# Substitutions in a minibinder against an Arenimonas cupin

The target was a cupin domain-containing protein from an unclassified Arenimonas, possibly just one domain of it: MSRLRRLDYASTPHEPYEVAPEKMRAGSPKQILSNHFSNAAGNFHSGFWEAEPGIWQVNYTEFEYCEILQGVIVMTEDGGEAQTVRAGDRFTLEPGYRGTWEVREYARKVYVIYEP

The starting binder had 80 residues: MEVRRIELKKIPPDGELVKRSVVEGKIYSIFRAELDGKVAYVVKALDFADIDRKSKYYVVDIEELSEEEKEEVIREVLER

Predicted complex (target, then binder):
Amino acid sequence: MSRLRRLDYASTPHEPYEVAPEKMRAGSPKQILSNHFSNAAGNFHSGFWEAEPGIWQVNYTEFEYCEILQGVIVMTEDGGEAQTVRAGDRFTLEPGYRGTWEVREYARKVYVIYEP
Amino acid sequence: MEVRRIELKKIPPDGELVKRSVVEGKIYSIFRAELDGKVAYVVKALDFADIDRKSKYYVVDIEELSEEEKEEVIREVLER
């Protein structure tokens, strides 16, 4: 069996979901989780995430690499300045990152999650 | 069948993945493992809709789960 797994959006199942209103700061965004790969231990995941405009708080307890494919997200870490990310921007979030994400334009990103 | 929350940081080394599902913004993995000398099923759930991006763990006190019971376990965890 090949150990190469292409991260292809079109062939990855798309699972829409909604965030509970009590967890939102603004909007009622529909989101899509398109998980591509998870290792057997369940601590490494790759896939795609999408969201309609909205504002919510995030608290990261795991590592996550992100690459923005589409849209505009304004990220404001607690105690820090707002940062805008757009298609082509890439970044890593470390455990302990806490902040607010505002999706201003429908967004899609690649994620890779590692839970140590 | 009783599903209860437990505190873990990782799946036991002998855990065998028996089911994975993506439902309602969560990645579920069910493992068969030995806990305290007995066979148990450990459910790991990573919830993309949670403010705290952290996997949660549950245990099911039953020695064997049928395929229908695996689906029922996911539904029970989803309702929490």
């Amino acid at each position: 069996m090949s150990r190469l797994r292409r991260l292809d959006y079109a062939s990855t199942p798309h699972e829409p979901y909604e965030v509970a209103p009590e967890k939102m700061r603004a909007g009622s965004p529909k989101q899509i989780l398109s998980n591509h790969f998870s290792n057997a231990a369940g601590n490494f995941h790759s896939g795609f995430w999408e969201a309609e405009p909205g504002i919510w708080q995030v608290n990261y307890t795991e590592f996550e690499y992100c690459e923005i494919l589409q849209g505009v997200i304004v990220m404001t870490e607690d105690g820090g300045e707002a940062q805008t990310v757009r298609a082509g921007d890439r970044f890593t979030l470390e455990p302990g990152y806490r902040g607010t994400w505002e999706v201003r334009e429908y967004a899609r990103k690649v994620y890779v999650i590692y839970e140590p | 069948m009783e599903v209860r929350r437990i505190e873990l940081k990782k799946i036991p080394p002998d855990g065998e993945l028996v089911k994975r599902s993506v439902v309602e913004g969560k990645i579920y993995s069910i493992f068969r493992a030995e806990l305290d000398g007995k066979v148990a099923y450990v459910v790991k759930a990573l919830d993309f809709a949670d403010i705290d991006r952290k996997s949660k763990y549950y245990v099911v006190d039953i020695e064997e789960l049928s395929e229908e019971e695996k689906e029922e376990v996911i539904r029970e965890v989803l309702e929490r």

The site lay mostly on the target's strands, where Tyr17, Leu33, His45, Tyr111 and Ile113 offered aromatic and nonpolar surface. Around them were loop backbone and charged groups, including target Lys23 and Glu115.

All structures and binding effects here were computed, not measured. Each step was compared with the parent sequence, meaning the best design up to that point. Substitutions always refer to the binder.

## Step 1: Lys26→Phe, Lys44→Val, Arg53→His

Lys26 grazed target Leu33, Lys44 formed a salt bridge with target Glu115, and Arg53 bonded to target Asn59 through Thr61 and paired with Glu64. The variant underperformed in silico. Val44 lost touch with the target, while His53 reached target Glu62 but gave up Glu64. Removing two salt bridges probably outweighed the new contacts.

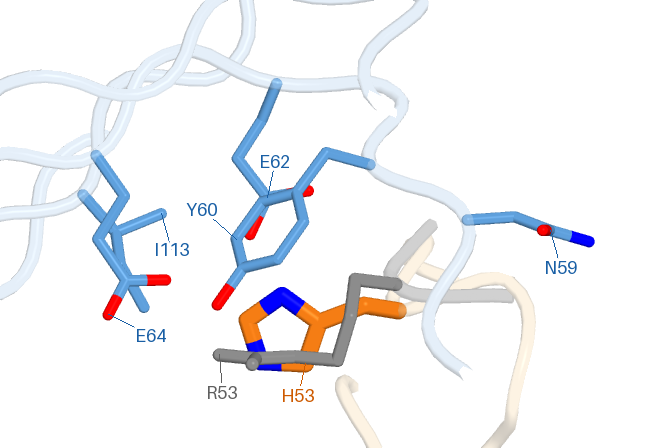
Arg53→His near target Tyr60, Glu62 and Glu64, with the old side chain gray, the new one orange and target residues blue. In every panel, a dashed line is a polar contact in that particular model; a bond that most other predictions lack is treated as absent in the text.

## Step 2: Ile11→Arg, Ala49→Ile, Ile51→Asn

Ile11 brushed target Ala41, Ala49 lay against target Tyr17, and Ile51 touched target Lys23 and Gln57 and shared a backbone hydrogen bond with Asn59. The modelled interaction became much weaker. Arg11 found no partner, Ile49 moved to target Val19 and Trp56, and Asn51 lost the backbone bond. The larger residue at 49 may have displaced the loop.

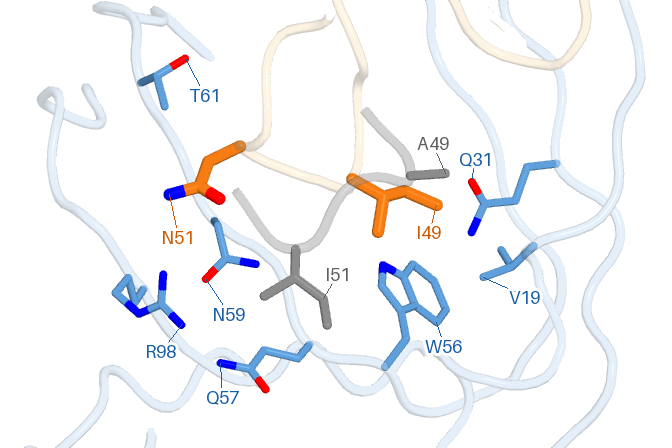
Ile51→Asn and Ala49→Ile near target Val19, Trp56 and Asn59, with the old binder laid onto the new pose.

## Step 3: Ala49→Ser, Ile51→Pro

Ala49 again started against target Tyr17, and Ile51 against target Lys23, Gln57 and Asn59. The calculation favored this pair, which became the parent sequence. Ser49 stayed on Tyr17, and Pro51 kept Gln57 and the backbone bond to Asn59. Proline restricts backbone motion and may have steadied the loop, though neither substitution was tested alone.

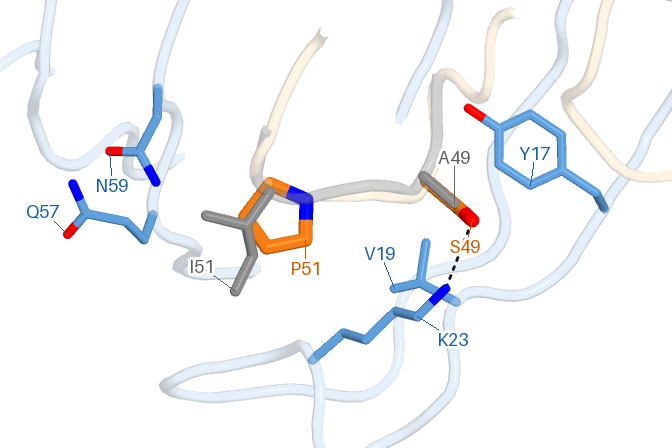
Ile51→Pro and Ala49→Ser beside target Tyr17, Gln57 and Asn59.

## Step 4: Glu24→Phe

Glu24 sat in a loop, only skimming target Tyr17. The ranking hardly moved, and the parent sequence stayed. Phe24 was equally peripheral, so its ring apparently found little surface to bury.

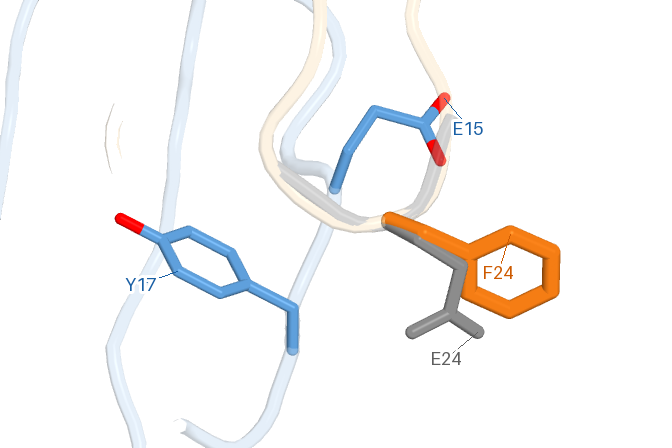
Glu24→Phe near target Glu15 and Tyr17.

## Step 5: Arg20→Lys, Glu24→Gly, Tyr57→Phe

Arg20 hydrogen-bonded to the backbone of target Ser38, Asn39 and Ala40. Glu24 was marginal, and Tyr57 lay off the interface. By the model, this variant was less likely to bind. Lys20 bonded only to Ser38, Gly24 and Phe57 added nothing, and Arg53 lost backbone bonds to target Asn59 and Thr61. Any of the substitutions could have been responsible.

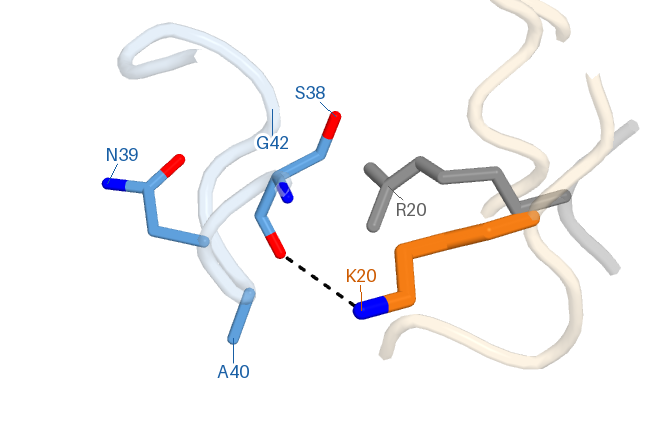
Arg20→Lys beside target Ser38, Asn39 and Ala40.

## Step 6: Tyr28→Leu

Tyr28, on the binder's third strand, had no lasting contact with the target. The substitution outperformed the parent sequence in silico and was kept. Leu28 did not reach the target either, although binder Val22 gained contact with target Asn35. The contacts explained little, and an effect on the binder's own packing was one possibility.

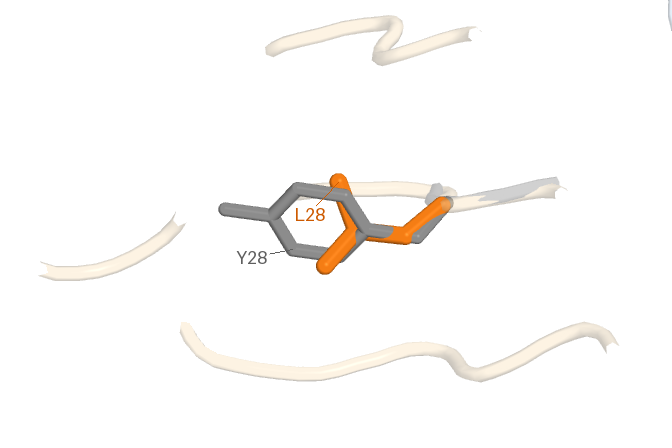
Tyr28→Leu, with no target residue close enough to be drawn.

## Step 7: Phe31→Leu

Phe31 covered target Ala40 and Ala41. The calculation saw little difference, so phenylalanine remained. Leu31 only brushed those alanines, but binder Leu17 and Ile11 moved against the same target loop, perhaps compensating.

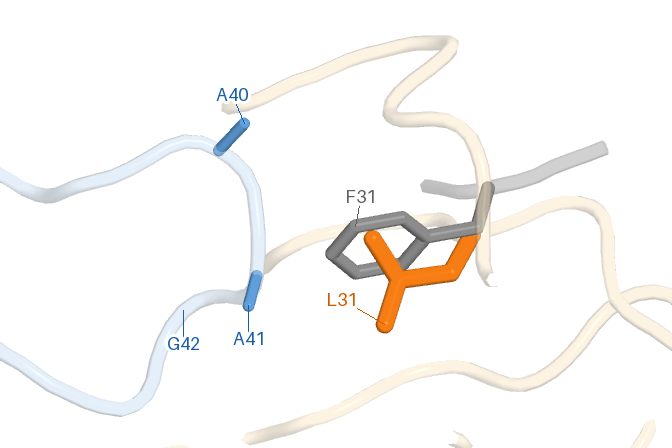
Phe31→Leu next to target Ala40, Ala41 and Gly42.

## Step 8: Ile11→Val, Arg20→Lys, Glu24→Gly

Ile11 and Glu24 were at the fringe, near target Ala41 and Tyr17 respectively, while Arg20 held the target backbone from Ser38 to Ala40. This combination ranked higher and became the parent sequence. Val11 stayed peripheral, Lys20 bonded to Ser38, and the Gly24 backbone bonded to target Glu15. Binder Leu46 and Phe48 also gained contacts with target Ile113 and Trp49, respectively.

Lys20 and Gly24 had both appeared in step 5, so their value seemed to depend on context: here Val11 and Leu28 were present and Tyr57 was intact.

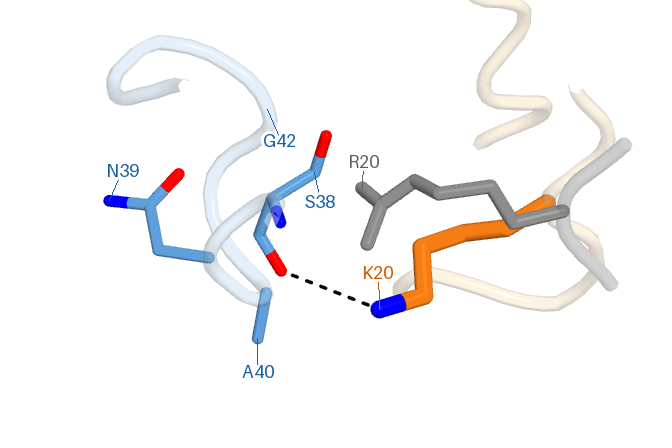
Arg20→Lys alongside target Ser38, Asn39, Ala40 and Gly42.

## Step 9: Leu17→Phe, Phe31→Lys

Leu17 rested on target Ala40 and Phe31 on target Ala41. The pair was disfavored by the calculation. Phe17 kept its contact, but Lys31 made none. Alanine methyl groups offer nothing to a charge, so losing nonpolar cover was a plausible cause.

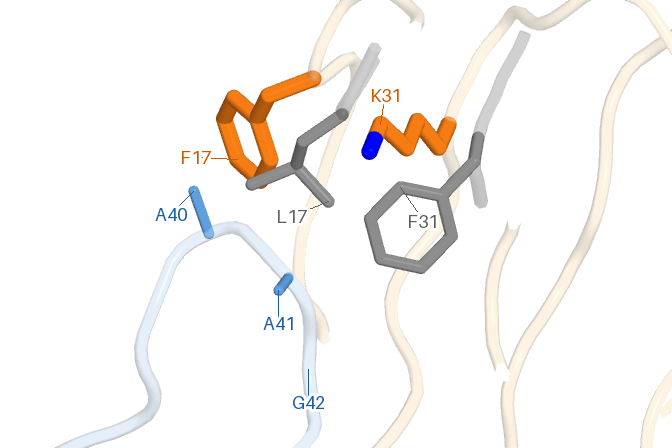
Phe31→Lys and Leu17→Phe by target Ala40 and Ala41.

## Step 10: Val11→Pro, Val22→Phe, Ser55→Arg

Val11 grazed target Ala41, Val22 touched target Leu33 and Asn35, and Ser55 hydrogen-bonded to target Glu115. The variant ranked far lower. Pro11 left the interface and Phe22 lost Leu33. Arg55 formed a salt bridge with Glu115, but binder Lys44 lost its own, and Asp52 lost its pairing with target Lys23. The arginine may simply have displaced an existing partner.

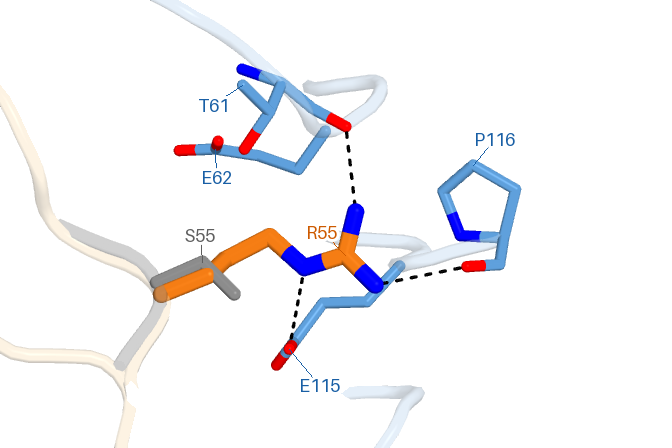
Ser55→Arg among target Thr61, Glu115 and Pro116.

## Step 11: Ile27→Thr, Lys54→Leu

Ile27 lay against target Asn35 and His45, while Lys54 touched target Tyr60 and paired with Glu62. The modelled interaction weakened. The shorter Thr27 no longer reached His45, and Leu54 met Glu62 with no charge to offer. Either loss could have mattered.

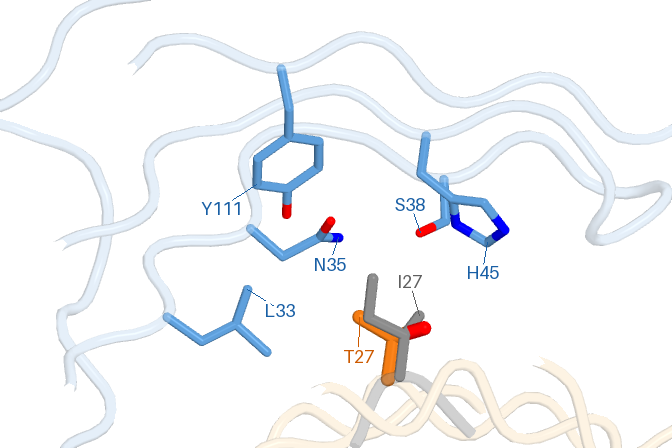
Ile27→Thr near target Asn35 and His45.

## Step 12: Lys20→Gln

Lys20 donated a hydrogen bond to the backbone of target Ser38. Binding looked about equally likely to the model, and lysine stayed. Gln20 bonded to the backbone of target Asn39 instead, suggesting that a neutral donor could do the job.

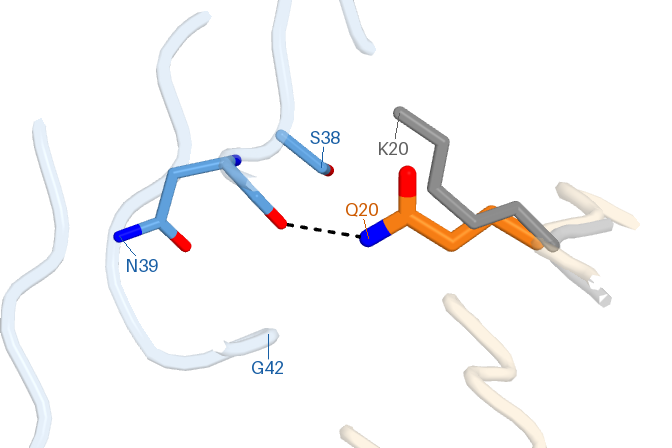
Lys20→Gln beside target Ser38 and Asn39.

## Step 13: Ser49→Met

Ser49 sat against target Tyr17 and shared a backbone bond with target Ala20. This single substitution underperformed badly in silico. Met49 kept both contacts, but binder Asp52 lost its backbone bond to target Asn59, and Lys54 lost its salt bridge to target Glu62. The extra bulk probably shifted the loop, in keeping with step 2.

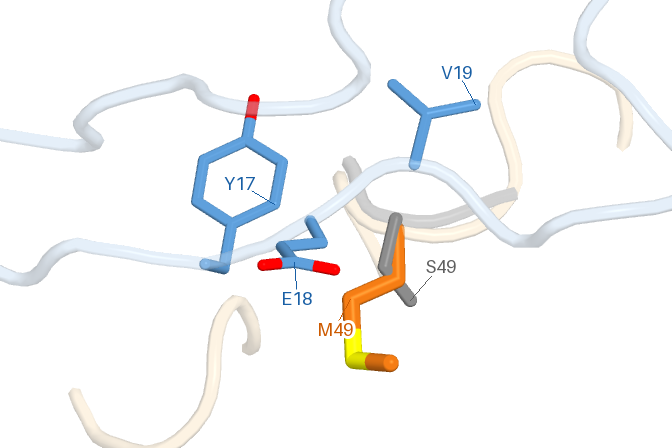
Ser49→Met next to target Tyr17, Glu18 and Val19.

## Step 14: Leu17→Ile, Lys26→Tyr, Leu46→Ile

Leu17 touched target Ala40, Lys26 skimmed target Leu33, and Leu46 spanned target His45 and Ile113. The model rated binding less likely. Positions 17 and 26 kept similar contacts, but Ile46 lost Ile113. Branching closer to the backbone may have spoiled that fit.

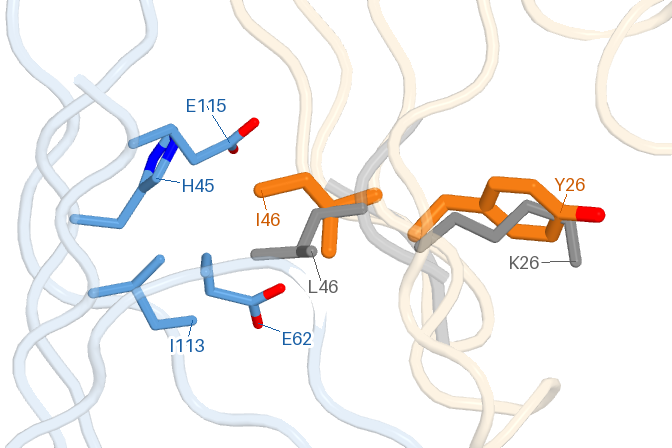
Leu46→Ile and Lys26→Tyr, with target His45, Ile113 and Glu115.

## Step 15: Phe48→Gln, Ser49→Glu, Asp52→Gln

Phe48 nestled among target Tyr17, Leu33, Trp49, Tyr111 and Ile113, and Ser49 adjoined Tyr17. Asp52 formed salt bridges with target Lys23 and Arg98. The calculation strongly disfavored the variant. It could not place the binder reliably, so no new contacts could be read. Losing an aromatic anchor, enlarging position 49 and neutralizing Asp52 were all plausible causes.

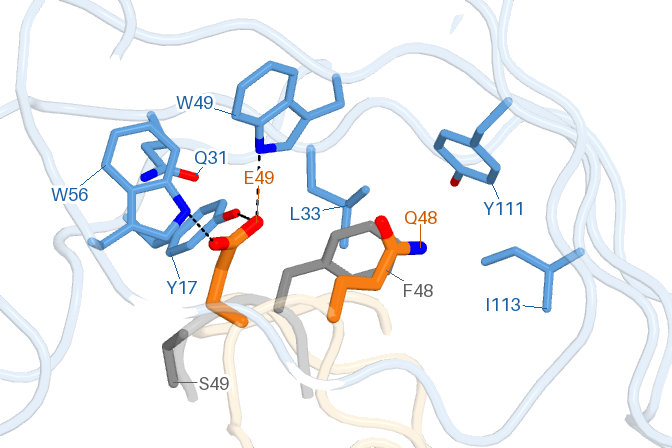
Phe48→Gln and Ser49→Glu, with target Tyr17, Leu33, Trp49, Tyr111 and Ile113.

## Step 16: Val11→Lys, Leu17→Glu, Leu46→Met

Val11 and Leu17 bordered target Ala41 and Ala40, respectively, and Leu46 met target His45 and Ile113. The design fell far below the parent sequence in silico. Lys11 made no lasting contact, Glu17 stayed against Ala40, and Met46 extended to target Glu115. Binder Phe48 lost target Tyr17, and Ser49 lost its bond to target Ala20. Charges beside the alanines or a longer residue at 46 may have shifted the binder.

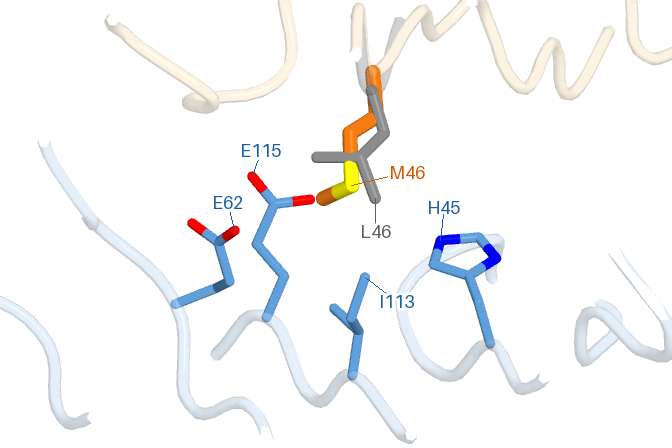
Leu46→Met near target His45, Ile113 and Glu115.

## The final design and what the target wants

The best design came from step 8 and carried Ile11→Val, Arg20→Lys, Glu24→Gly, Tyr28→Leu, Ala49→Ser and Ile51→Pro. It ranked far higher than the start, with a confidently predicted interface.

Final sequence: MEVRRIELKKVPPDGELVKKSVVGGKILSIFRAELDGKVAYVVKALDFSDPDRKSKYYVVDIEELSEEEKEEVIREVLER

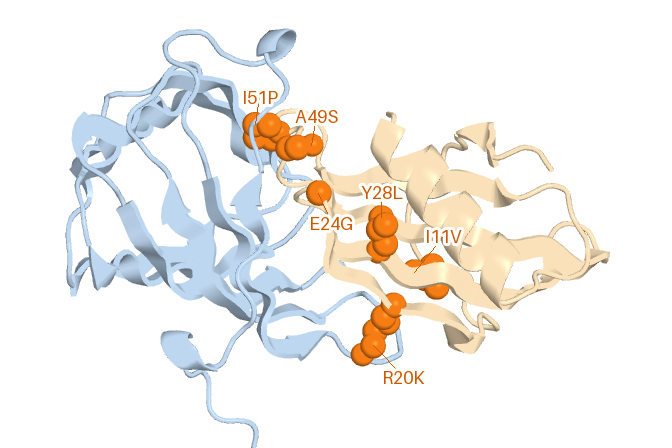
The final complex, with the target pale blue, the binder pale orange and side chains that differ from the start as orange spheres.

The predictions favored a nonpolar center, with Phe48 in the target's aromatic pocket, Leu46 over target His45 and Ile113, and Val22 and Ile27 around target Asn35. In the binder loop, they favored a small residue at 49 and, alongside it, Pro51 bonded to the backbone of target Asn59.

Around that center, the preferred designs matched the target's charges: Asp50 and Asp52 faced target Lys23, Asp52 also met Arg98, Lys44 and Ser55 held Glu115, and Lys54 paired with Glu62. Position 20 accepted lysine or glutamine as a donor to the target backbone, and position 31 accepted phenylalanine or leucine. Leu28 helped in silico without touching the target.

The clearest thing to avoid was bulk at 49. Variants that put charges beside target Ala40 and Ala41, removed salt bridges or replaced the central nonpolar residues also ranked lower, although those lessons came from combined substitutions and were less certain.